Engineer: The site on CopC, a periplasmic copper-binding protein from Rhodoblastus, mixes exposed nonpolar side chains with serines and charges of both signs. How does a small helical binder cover the greasy parts while satisfying the polar groups beside them?

The target sequence is: MQEKLRRRTLVSVLSFCAMVESASAHAHLQSANPAPDSIVATAPQEVWIAFSEAVEPSMSAIEIVGVQGPVAATGKAYVDQAAPAALIVKLAQPLPAGAYETRWRCVGKDSHAMRGSYHFEVRP

The starting 66-residue minibinder is: QPPVMVDEDFADLRQELIDYLRDNPDIPEAERARLWRVFRRAKRRGQRELREARRAERSGASGAAQ

A model of the two together, with the target as the first chain:
Amino acid sequence: MQEKLRRRTLVSVLSFCAMVESASAHAHLQSANPAPDSIVATAPQEVWIAFSEAVEPSMSAIEIVGVQGPVAATGKAYVDQAAPAALIVKLAQPLPAGAYETRWRCVGKDSHAMRGSYHFEVRP
Amino acid sequence: QPPVMVDEDFADLRQELIDYLRDNPDIPEAERARLWRVFRRAKRRGQRELREARRAERSGASGAAQ
């Protein structure tokens, strides 16, 4: 706060860097479809997650788990070249009515691994 | 705070990369090496974060304050 630390204090980017490292420097979920804690009327045929930064699809995954166990996908999760922060998995068939958990993991382009999970429900 | 990755998570990530490389045999050697460097860096960072989280848990609880 003192003038002797004037530009050093403003360059307290070290503090901001620390905060960024703890919260916003890494890939994190920005949005998803189905959205976290949502109820959807239309049975989805794909699940996507938009992250705060581009991800390495080779080390990123989306798994859906319902009451009867894991949900089959048609292939591995991938990114759209036009939207490299959006990780997508296509489902083998539309999800039946019920409660689901999306479990995700990703490695951002900064080589930082993250994981998370959220729930949604299909209620036609 | 995001969940801290544990050893099982990195085993899963490693297997994911192995499967990816198996399914894509034409990936150039340089890209394969880059992906393994990314994995190793991610694992090293994650293990460091796990140690720091465990240390912070001990410091925050201060053991004796529990």

Analyst: All structures and outcomes here are model predictions, plausible but unverified by measurement. Mutations are always in the binder, and each design is compared with the working design, the best so far.

Engineer: Take P2M+A42H+E49T. The binder's loop residue Pro2 rests on target Met114. In helix 2, Ala42 grazes target Val107, Ser111 and Ala113, and Glu49 hydrogen-bonds to target His112. What does this do to affinity?

Analyst: It sharply reduces predicted affinity, and no reliable binding arrangement emerges. Histidine may be too bulky for position 42, but this design cannot single out a cause.

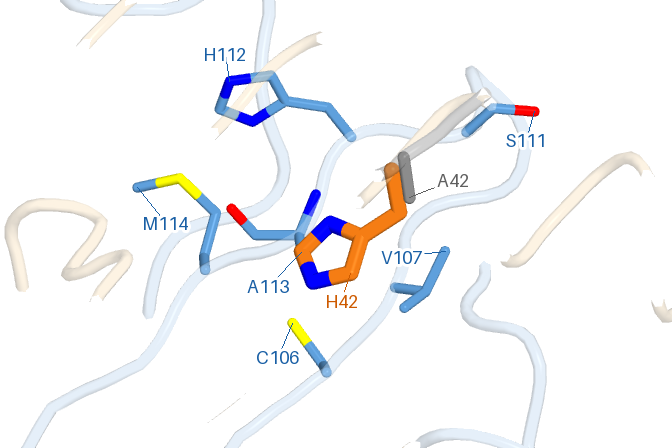
A42H is overlaid on the earlier pose near target Val107, Ser111 and Ala113, with the old side chain gray, the new one orange and target residues blue. Throughout, dashed lines are the polar contacts of just the one model drawn; the description keeps to bonds found in a majority of the models.

Engineer: In helix 1, Asp9 forms a salt bridge with target Arg115, and Leu13 lies against target Met59, Arg105 and Val107. In helix 2, Arg34 pairs with target Glu56. Would skipping D9R+L13M+R34F mean missing a better binder?

Analyst: No, predicted binding declines steeply. The binder docks differently, with Arg9 and Met13 against target Phe16, and Phe34 on a patch including target Val65, Val67 and Tyr100. Removing the salt-bridging charges plausibly undermines the original placement.

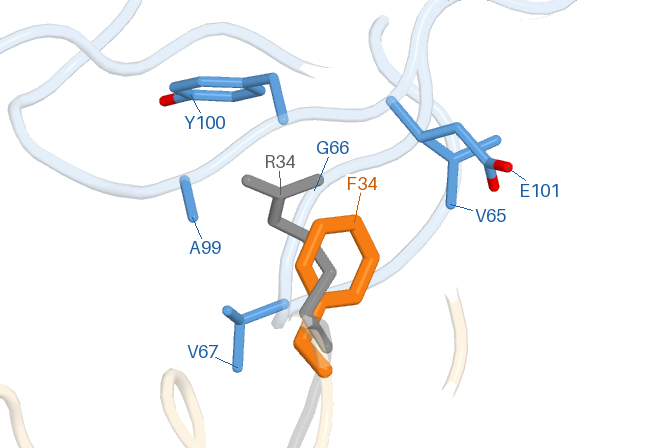
R34F is shown near target Val65, Val67 and Tyr100, with the old binder overlaid on the new pose.

Engineer: Could L13Q+E16R+E49D cost the binder some grip? Leu13 covers target Met59 and Val107, Glu16 in helix 1 pairs with target Lys76 and Arg105, and Glu49 bonds to target His112.

Analyst: No, the predicted grip stays about as before. Gln13 makes only glancing contact, Asp49 makes none that lasts, and some packing elsewhere disappears. Arg16 sits near the target's positive charges but pairs with its Glu63, while binder Asp12 and Asp19 take over Arg105 and Lys76. These gains may offset the losses.

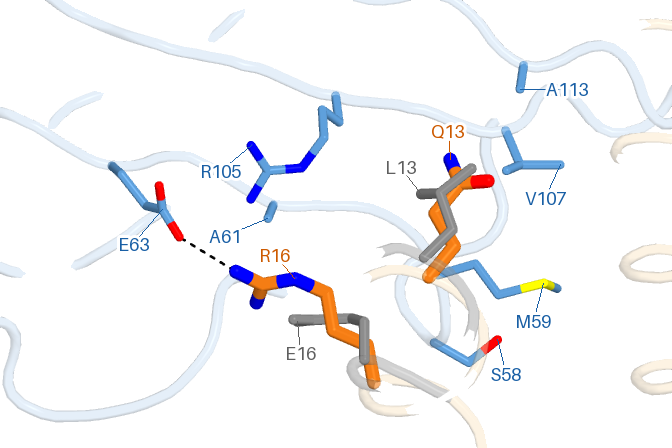
E16R and L13Q are shown with target Met59, Ala61, Glu63, Arg105 and Val107.

Engineer: Would E49T alone, replacing the glutamate bonded to target His112, change binding?

Analyst: Essentially no, by prediction. Thr49 has no persistent target contact, so that hydrogen bond looks dispensable. The earlier collapse with P2M+A42H+E49T therefore probably involves Met2, His42 or both.

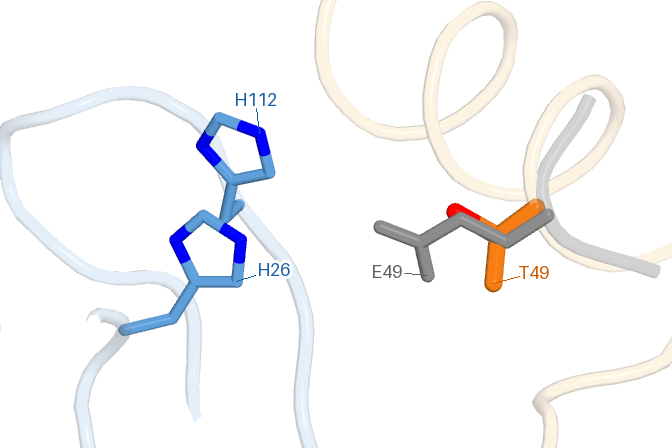
E49T is shown with target His26 and His112.

Engineer: Is F10Y+R45K+E49D an upgrade or a downgrade? Phe10 in helix 1 contacts target Ala113. Arg45 in helix 2 bonds to the target's Asp110 backbone and leans on His112, Glu49's partner.

Analyst: A sideways move in predicted binding. Tyr10 and Lys45 reproduce the old contacts, as their similar chemistry would suggest. Asp49 only brushes His112, and binder Leu13 loses contact with target Arg105.

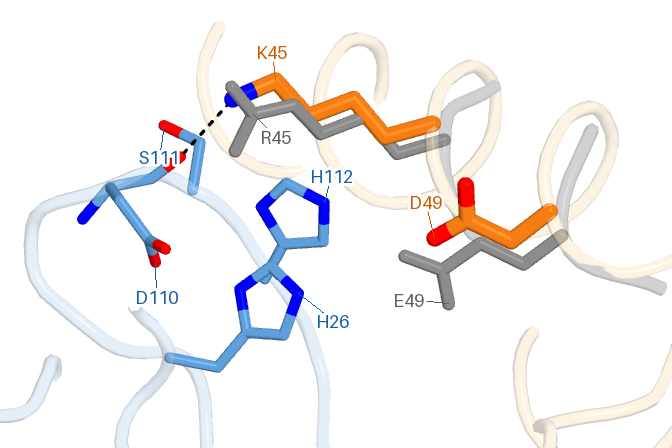
R45K and E49D are shown near target Asp110, Ser111 and His112.

Engineer: Arg41 in helix 2 both touches and hydrogen-bonds to target Ser111. What is the impact of R41K?

Analyst: Predicted binding strength is about unchanged. Lys41 keeps the packing without the hydrogen bond, which suggests that bond adds little.

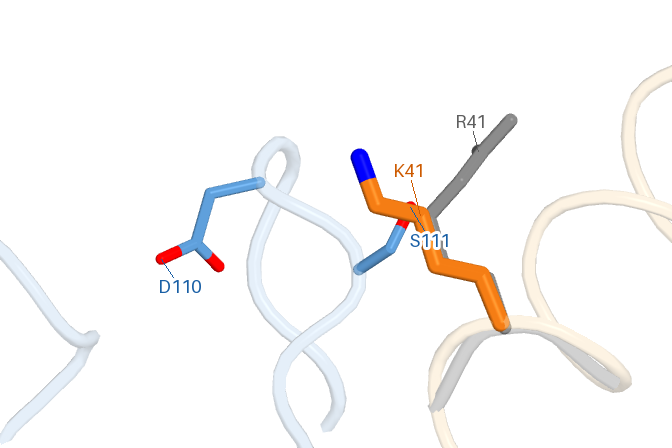
R41K is shown beside target Asp110 and Ser111.

Engineer: Leu35 in helix 2 sits against target Ser58. What does L35R do to affinity?

Analyst: It reduces predicted affinity. Arg35 only skims target Ser58 and Met59. It probably trades useful nonpolar packing for a charge that finds no partner.

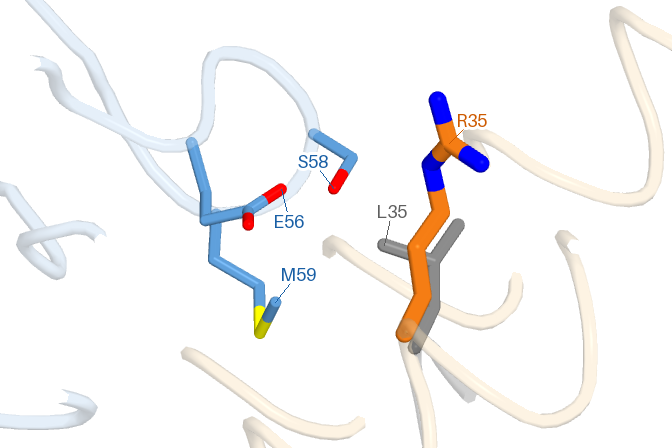
L35R is shown with target Glu56, Ser58 and Met59.

Engineer: R45E reverses the charge that contacts target His112 and the Asp110 backbone. Would dropping it mean missing a better binder?

Analyst: No, it is predicted to bind about the same. Glu45 loses the hydrogen bond and scarcely reaches His112. A new backbone hydrogen bond between binder Ala42 and target Ser111 may compensate.

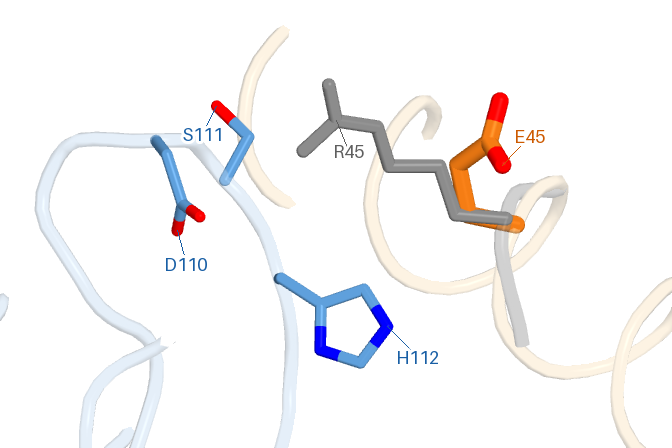
R45E is shown with target Asp110, Ser111 and His112.

Engineer: Asp23 in helix 1 just brushes target Lys76. Could D23R loosen the grip?

Analyst: No, the modelled grip holds. Arg23 lies against Lys76 despite their like charges, perhaps because water screens them at this edge of the interface.

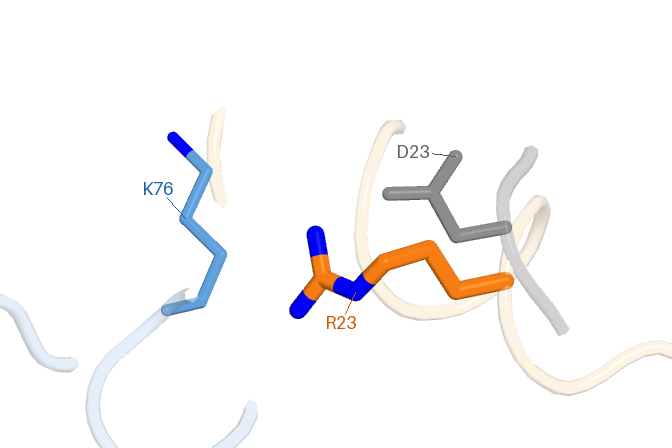
D23R is shown beside target Lys76.

Engineer: E16Q removes the charge that pairs with target Lys76 and Arg105. Would it bind any differently from the working design?

Analyst: Yes, more strongly in the prediction, and it becomes the working design. Gln16 hydrogen-bonds to the target backbone at Ser58 and Ser60, nestles against Ser58 and Met59, and also bonds to Arg105. Binder Leu35 loses its Ser58 contact.

An amide can donate hydrogen bonds as well as accept them, whereas a carboxylate only accepts. That probably suits this loop's backbone well enough to outweigh the lost salt bridges, since solvent-exposed charge pairs often contribute little.

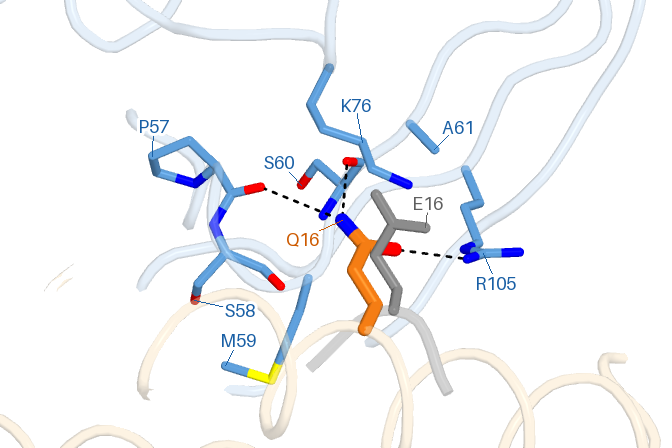
E16Q is shown with target Pro57, Ser58, Met59, Ser60, Lys76 and Arg105.

Engineer: On that background, is R34K+V38E+E49Y an upgrade or a downgrade? Arg34 pairs with target Glu56 near Lys109, Val38 in helix 2 contacts target Met59 and Ser111, and Glu49 bonds to target His112.

Analyst: A large predicted downgrade, with no dependable pose. I suspect Glu38, since pressing a charge against methionine would cost it its surrounding water, but the other mutations may contribute.

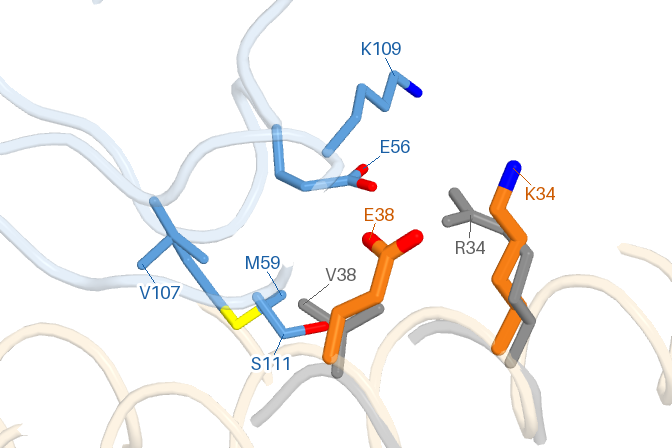
V38E and R34K are overlaid on the earlier pose near target Glu56, Met59, Lys109 and Ser111.

Engineer: What is the impact of Q1L+V6T+L13V? The binder's loop residues Gln1 and Val6 have no lasting target contacts, while Leu13 started out against target Met59, Arg105 and Val107.

Analyst: Predicted binding strength increases, and these join E16Q in the working design. Leu1 and Thr6 lightly touch target Ser117 and Arg115, respectively. Val13 keeps Met59 and Arg105 but not Val107, while binder Leu35 gains packing on target Met59 and Ala42 on Ser111. The smaller valine may let the helices settle more snugly, though no mutation can take sole credit.

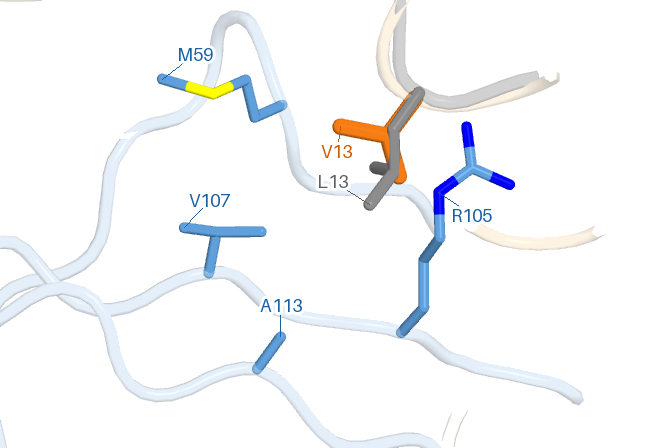
L13V is shown with target Met59, Arg105, Val107 and Ala113.

Engineer: Val13 now touches target Met59 and Arg105, Gln16 bonds to Arg105 and the Pro57, Ser58 and Ser60 backbone, and Ala42 meets target Ser111. What does V13A+Q16L+A42R do to affinity?

Analyst: It greatly reduces predicted affinity, leaving no trustworthy complex. Leucine cannot make glutamine's side-chain hydrogen bonds, alanine covers less surface, and arginine may crowd position 42. Any of these could be responsible.

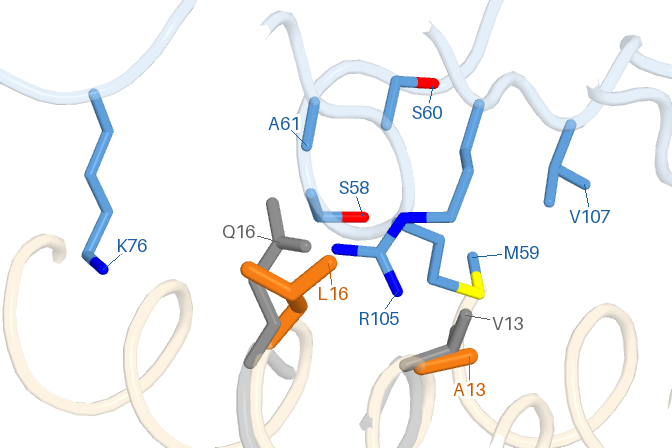
Q16L and V13A are shown with target Ser58, Met59, Ser60 and Arg105.

Engineer: Tyr20 in helix 1 rests on target Ser58. In helix 2, Phe39 contacts target Met59 and Arg41 target Ser111. Would skipping Y20S+F39L+R41P mean missing a better binder?

Analyst: No, predicted binding falls drastically and the placement becomes uncertain. The design gives up aromatic packing and puts proline inside a helix, so lost contact and a disturbed fold are both plausible.

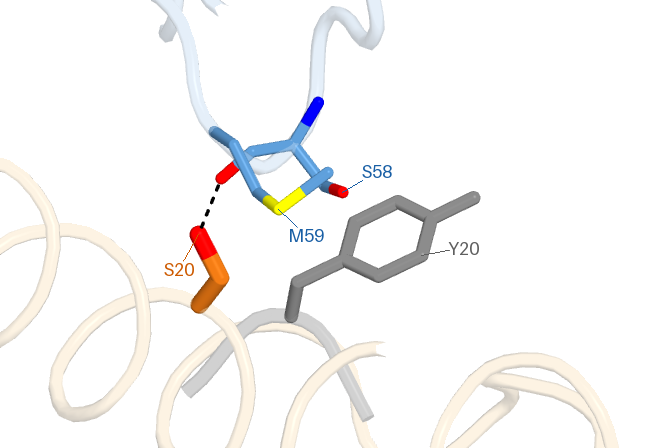
Y20S is shown beside target Ser58 and Met59.

Engineer: Could L17K+Y20F+R34K cost some grip? Leu17 in helix 1 touches target Met59, Tyr20 target Ser58, and Arg34 target Glu56.

Analyst: Yes, the predicted grip loosens severely, with no convincing docked structure. Lys17 would bring a charge into the nonpolar cluster around Met59. However, R34K also appears in an earlier collapse and is never tested alone, so it remains a suspect.

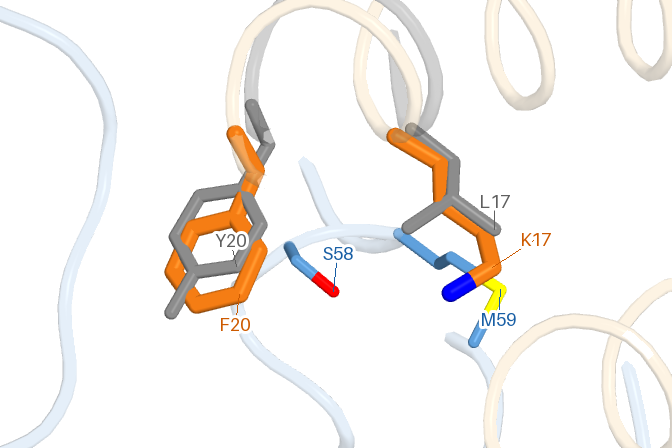
L17K and Y20F are shown with target Ser58 and Met59.

Engineer: Would Y20W, enlarging the ring against target Ser58, change binding?

Analyst: Essentially no, in the model. Trp20 rests on the same serine, so the larger ring seems to fit without adding anything useful.

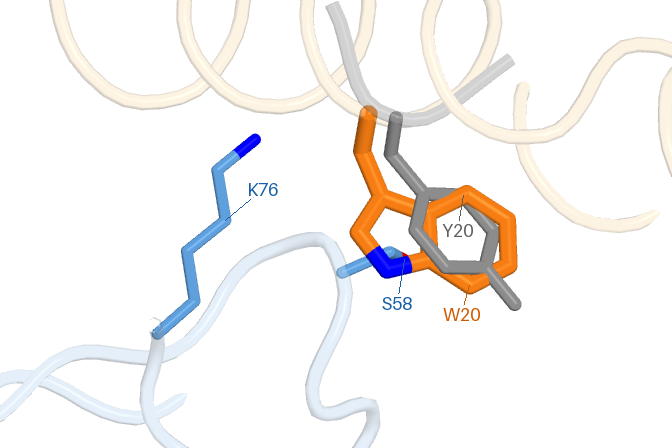
Y20W is shown with target Ser58 and Lys76.

Engineer: Val38 contacts target Met59 and Ser111. Is V38T an upgrade or a downgrade?

Analyst: Neither, by prediction. Thr38 keeps the same contacts, probably because it shares valine's branched shape and carries no charge.

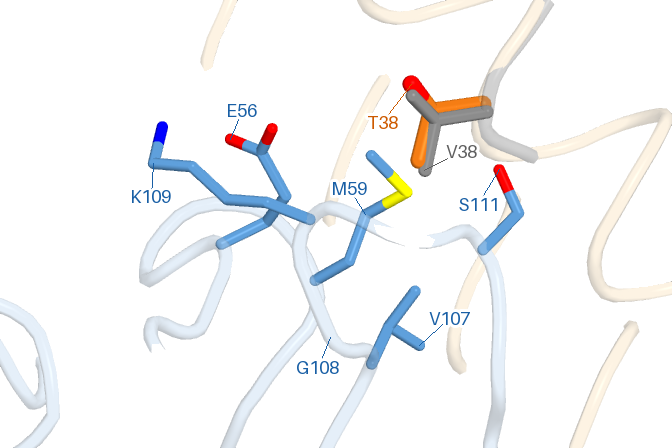
V38T is shown with target Met59, Val107 and Ser111.

Engineer: Which design comes out best overall?

Analyst: The one carrying Q1L+V6T+L13V+E16Q. It is predicted to bind better than the start, with a confidently modelled interface.

Its sequence is: LPPVMTDEDFADVRQQLIDYLRDNPDIPEAERARLWRVFRRAKRRGQRELREARRAERSGASGAAQ

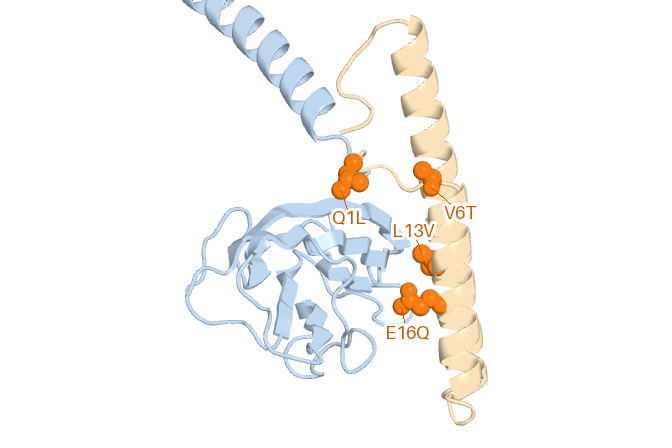
The final complex shows the target in pale blue and the binder in pale orange, with side chains that differ from the start as orange spheres.

Engineer: So what does this target want from a binder?

Analyst: The predictions favor a largely nonpolar cradle for target Met59, built from binder Val13, Leu17, Leu35, Val38 and Phe39, with threonine tolerated at 38. Beside it they favor glutamine at 16, bonding to the target's loop backbone and Arg105, and an aromatic residue at 20 against target Ser58.

The binder's Pro2, Pro3, Met5 and Phe10 lie along the target strand from Ala113 to Arg115. Binder Asp9 and Arg34 pair with target Arg115 and Glu56, and look worth keeping. Positions 23, 45 and 49 accept quite different side chains, and 41 accepts lysine.

The clearest thing to avoid is arginine at 35. Charges at 17 or 38, bulk at 42 and proline in helix 2 also look unfavorable, although those warnings come only from designs with several mutations.